The target is a SWIM-type domain-containing protein from Oomycota, possibly just one domain of it.

Target sequence: MTDALGASVLRHVLQDVKAHGGAFTETHGHLLATLSEADLQLLQSASELVERRTVTKVTAVPSGRVFFRINSLNQFHQHQHSDSFDTSMESSSGPSYYNCFDHYCSCVTFHQTTVMDPSAMCKHMVALLLADASGKCVAMTIQDVDLPKMLGPAAPDQTY

Starting nanobody, numbered sequentially along the chain: QVQLQESGGGLVQAGGSLRLSCKASGITFRYALMTWYRQAPGKERELVALILSETLAFTVDSVKGRFTISRDNVQNTVYLEMNNLKPEDTAVYYCNAYDSRTSARYWGQGTQVTVSS

All structures and binding effects described here are computed, not measured.

## Position 100

Q: The starting nanobody has no reliable modelled placement on the target. What does S100→Q in its CDR3 do?

A: It is predicted to diminish binding. The placement stays uncertain, so no contact explains the result.

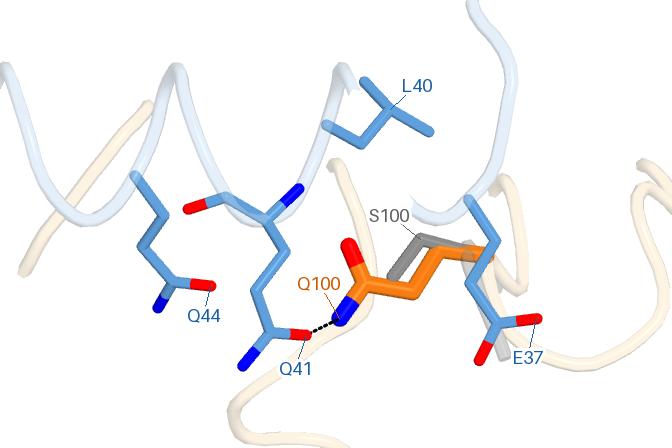
S100→Q near target E37, L40, Q41 and Q44, with the old binder overlaid on the new pose (old side chain gray, new orange, target blue). Only one of the repeated predictions is pictured each time, with dashes for its possible hydrogen bonds; some don't hold up in repeat predictions, and the text doesn't count them.

## Position 33

Q: How does L33→W fare in CDR1, where the leucine has no established partner?

A: It comes out behind the start in the prediction. This variant also lacks a dependable pose, leaving the cause unknown.

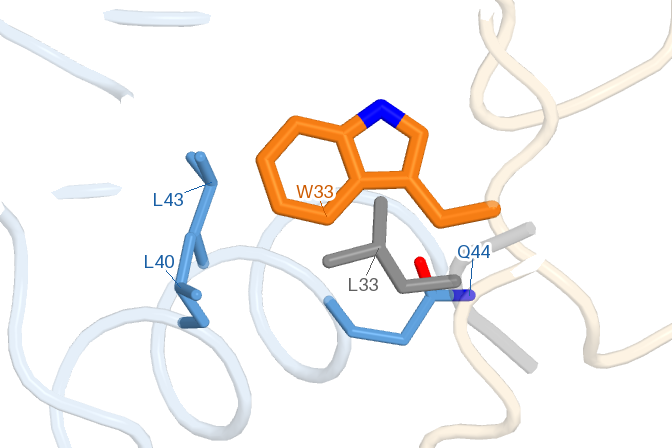
L33→W beside target L40, L43 and Q44.

## Positions 32 and 98

Q: What about A32→T + Y98→S, in CDR1 and CDR3, where neither old residue has known contacts?

A: Predicted binding is essentially unchanged. The docking remains unresolved, and the start is still the current lead.

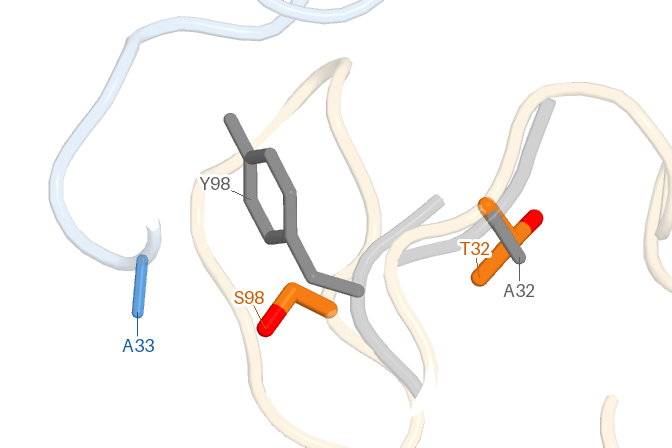
A32→T + Y98→S with target A33, the old binder overlaid on the new pose.

## Position 55

Q: T55 in CDR2 likewise has no assignable partner. What follows from T55→D?

A: A large predicted gain makes this variant the current lead. The nanobody now has a credible pose, with D55 forming a salt bridge to target K136. Threonine cannot offer that charge pairing, which probably helps anchor CDR2.

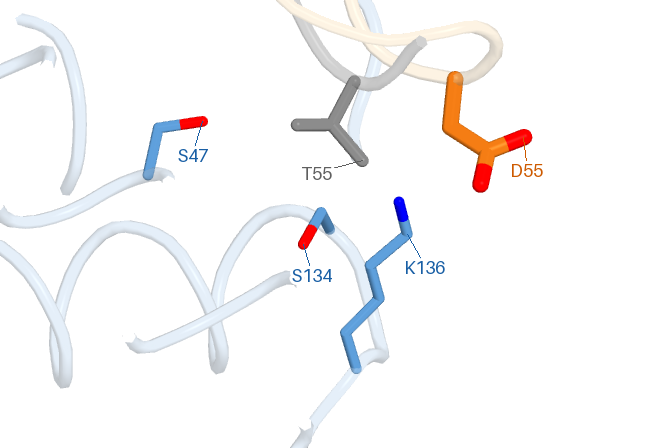
T55→D among target S47, S134 and K136.

## Positions 58 and 98

Q: In CDR2, F58 rests against target F24, T25, E26 and G29. In CDR3, Y98 lies along target E37, L40 and Q41, hydrogen-bonding to the E37 backbone. How does F58→D + Y98→F do?

A: The pair is computed to be strongly unfavorable, and the pose becomes unreliable. An aspartate near greasy F24 and acidic E26 is a plausible cause, but neither change is tested alone.

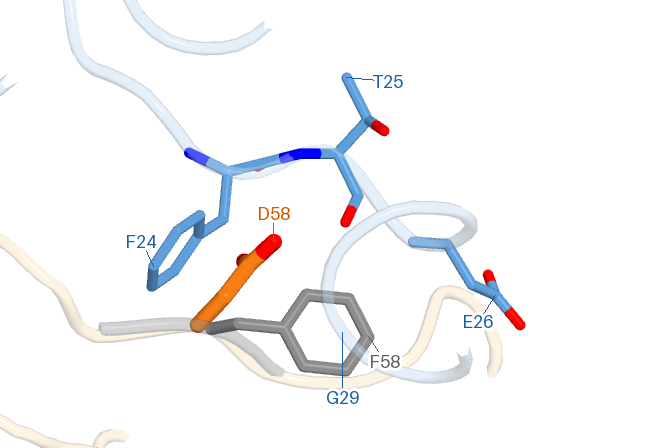
F58→D near target F24, T25, E26 and G29, with the variant overlaid on the earlier pose.

## Positions 98 and 103

Q: Y98 has those same contacts, while S103 in CDR3 only grazes target E37 and Q41. What does Y98→F + S103→N bring?

A: It is predicted to boost binding, and both changes enter the current lead. F98 gives up the hydrogen bond but still covers target E37, L40 and Q41. N103 hydrogen-bonds to target Q41, and binder L50 gains contact with target A33. The longer amide may reach Q41 better than serine does, though the credit cannot be divided between the changes.

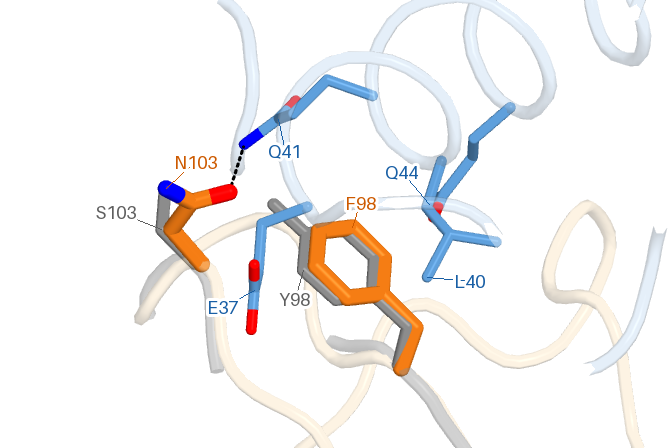
Y98→F + S103→N beside target E37, L40, Q41 and Q44.

## Position 56

Q: L56 in CDR2 touches target F24 and S134. How does its isomer compare, in L56→I?

A: The result is a predicted loss. I56 keeps target F24 and trades S134 for L130. Binder R30 gains a salt bridge to target E51 and binder V60 meets target E26, while binder L50 leaves target A33. These mixed shifts offer no clear explanation.

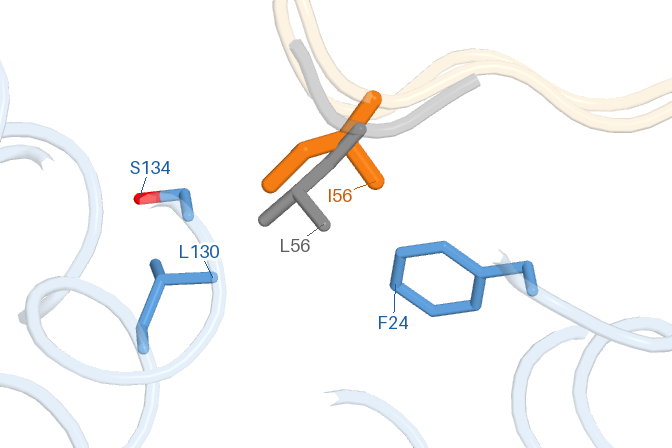
L56→I among target F24, L130 and S134.

## Position 58

Q: What happens with F58→V, which removes the ring lying over target F24, T25, E26 and G29?

A: The variant comes out ahead in the prediction and becomes the current lead. V58 retains target F24 and G29. Binder L56 loses target S134, but framework residues L47 and V60 now reach target G29 and E26, respectively. A smaller, still nonpolar side chain may let the framework settle closer.

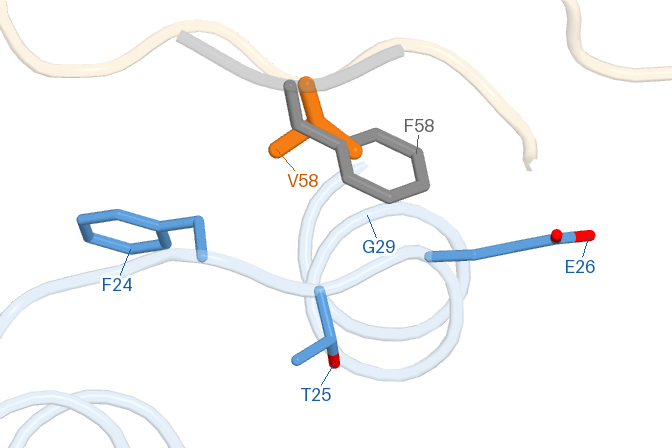
F58→V facing target F24, T25, E26 and G29.

## Position 105

Q: R105 in CDR3 hydrogen-bonds to the backbone of target A33 and L35. What is the effect of R105→Y?

A: It is predicted to diminish binding sharply. Y105 lies against target E37 and L40 instead of making those bonds. Binder Y31 also loses target S47, binder L50 loses target L32, and binder N103 no longer bonds to target Q41. Arginine's long reach and hydrogen-bond donors probably suit the backbone carbonyls where this target helix ends.

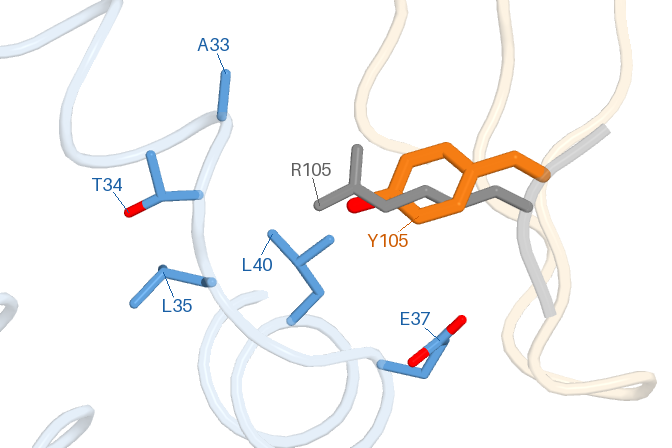
R105→Y near target A33, T34, L35, E37 and L40.

## Position 105 again

Q: And R105→I, which puts an aliphatic side chain in place of the arginine bonded to target A33 and L35?

A: This is a large predicted loss, with no trustworthy pose left. Isoleucine's side chain cannot donate hydrogen bonds, supporting the idea that arginine's hold on the backbone matters.

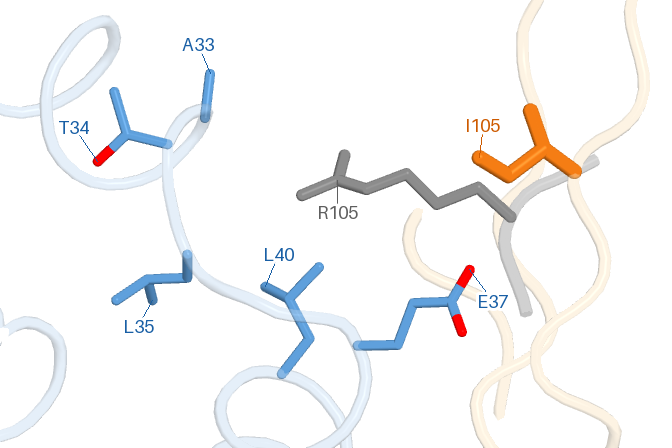
R105→I near target A33, T34, L35, E37 and L40.

## Position 33 again

Q: In the current lead, binder L33 just brushes target L32 and L40. How does L33→I fare?

A: It falls far behind in the prediction. I33 sits against target L40, but binder Y31 loses target S47 and E51, and binder L50 loses target G29. Branching close to the backbone may disturb CDR1, so even a lightly touching residue could matter by positioning its neighbors.

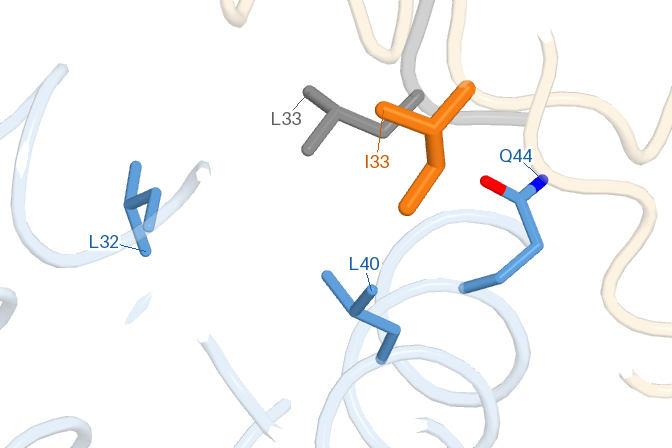
L33→I beside target L32, L40 and Q44.

## Positions 31 and 33

Q: Y31 in CDR1 lies across target S47, E48 and E51, and L33 skims target L32 and L40. What does Y31→R + L33→I do?

A: The combination is computed to be highly unfavorable. The pose moves, with R31 forming a salt bridge to target E48 and I33 touching target L40 and Q44. Binder L50 loses target G29 and L32, and binder N103 loses its bond to target Q41. L33→I alone already gives a large predicted loss, and the added charge does not rescue it.

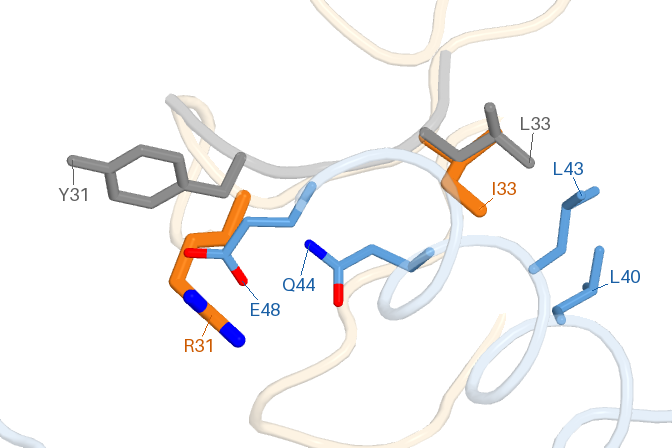
Y31→R + L33→I with target L40, L43, Q44 and E48, the old binder overlaid on the new pose.

## Position 54

Q: E54 in CDR2 makes no consistent contact with the target. What comes of E54→G?

A: Predicted binding drops steeply. The nanobody docks differently, with G54 only faintly touching target S47, E51 and K136. Glycine's flexibility may alter the loop that carries D55, but the contacts do not establish a cause.

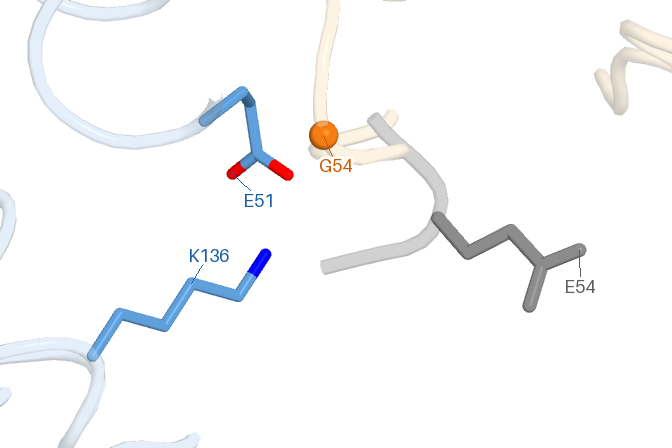
E54→G near target E51 and K136, with the old binder overlaid on the new pose.

## Position 31

Q: How does Y31→R do alone, replacing the ring that spans target S47, E48 and E51?

A: It is computed to be unfavorable, though less so than with L33→I. R31 makes a salt bridge to target E48 and a backbone hydrogen bond with target Q44. Binder D55 gains target S134, and binder L56 gains target L43. Tyrosine's broad face may suit this helix better than an exposed charge pair does.

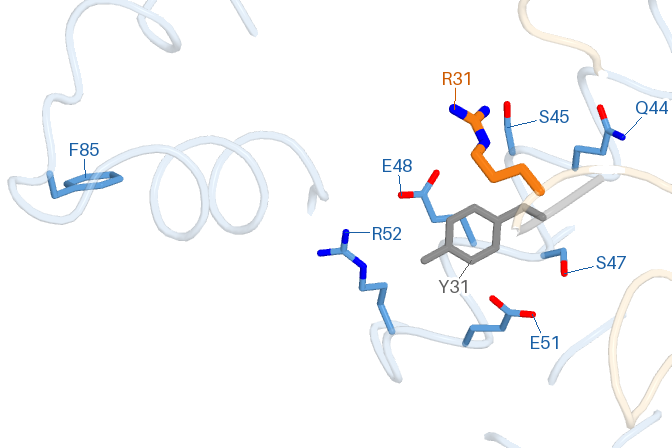
Y31→R along target Q44, S47, E48 and E51.

## Positions 54 and 56

Q: With E54 lacking a regular partner and L56 resting on target F24, what does E54→G + L56→I give?

A: It comes out about level in the prediction, and the current lead stays. The pose is different, with G54 grazing target S47, E51 and K136, and I56 touching target F24 and L130. Each change alone gives a predicted loss (L56→I on an earlier lead), so their effects seem to depend on context. The contacts do not reveal why.

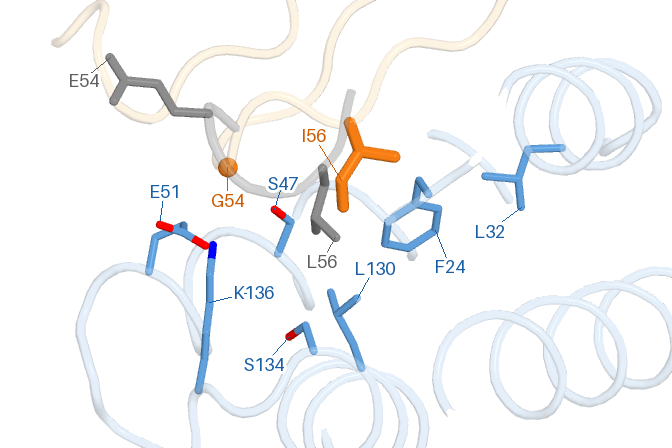
E54→G + L56→I among target F24, S47, E51, L130, S134 and K136.

## The overall best design

The best design carries T55→D + F58→V + Y98→F + S103→N. It is predicted to bind far better than the start, with a confidently modelled interface.

Final sequence: QVQLQESGGGLVQAGGSLRLSCKASGITFRYALMTWYRQAPGKERELVALILSEDLAVTVDSVKGRFTISRDNVQNTVYLEMNNLKPEDTAVYYCNAFDSRTNARYWGQGTQVTVSS

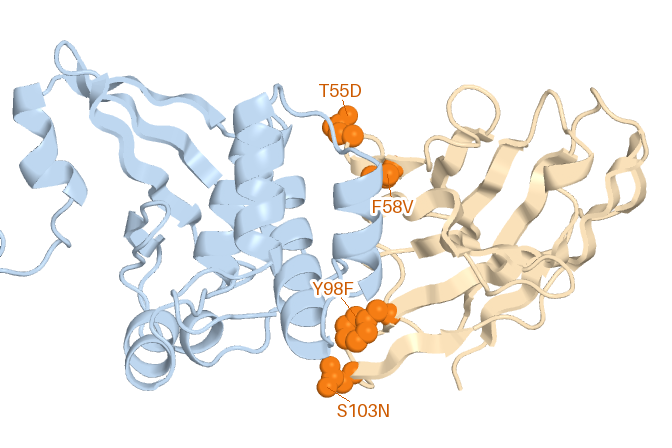
The final complex, with the target pale blue, the binder pale orange and side chains that differ from the start as orange spheres.

## What this target wants

The predictions favor an acidic binder residue at 55 to pair with target K136, and arginine at 105 to bond with the backbone of target A33 and L35.

Between these polar anchors, they favor nonpolar side chains. Binder L47 and L50 cover the target helix around G29 and A33, binder L52 meets target L43, S47 and L130, and binder L56 and V58 share target F24. Valine is preferred to phenylalanine at 58. Framework V60 and D61 touch target E26, although D61 brings like charges close.

Aromatic rings suit the helical surface, with binder Y31 over target S47, E48 and E51, and binder F98 over target E37, L40 and Q41. Binder N103, favored together with F98, hydrogen-bonds to target Q41, as does the backbone of binder S100.

The predictions discourage tyrosine or isoleucine at 105, isoleucine at 33, arginine at 31, F58→D + Y98→F, and either E54→G or L56→I alone. Tryptophan at 33 and glutamine at 100 also look unfavorable, though only in designs without a reliable pose.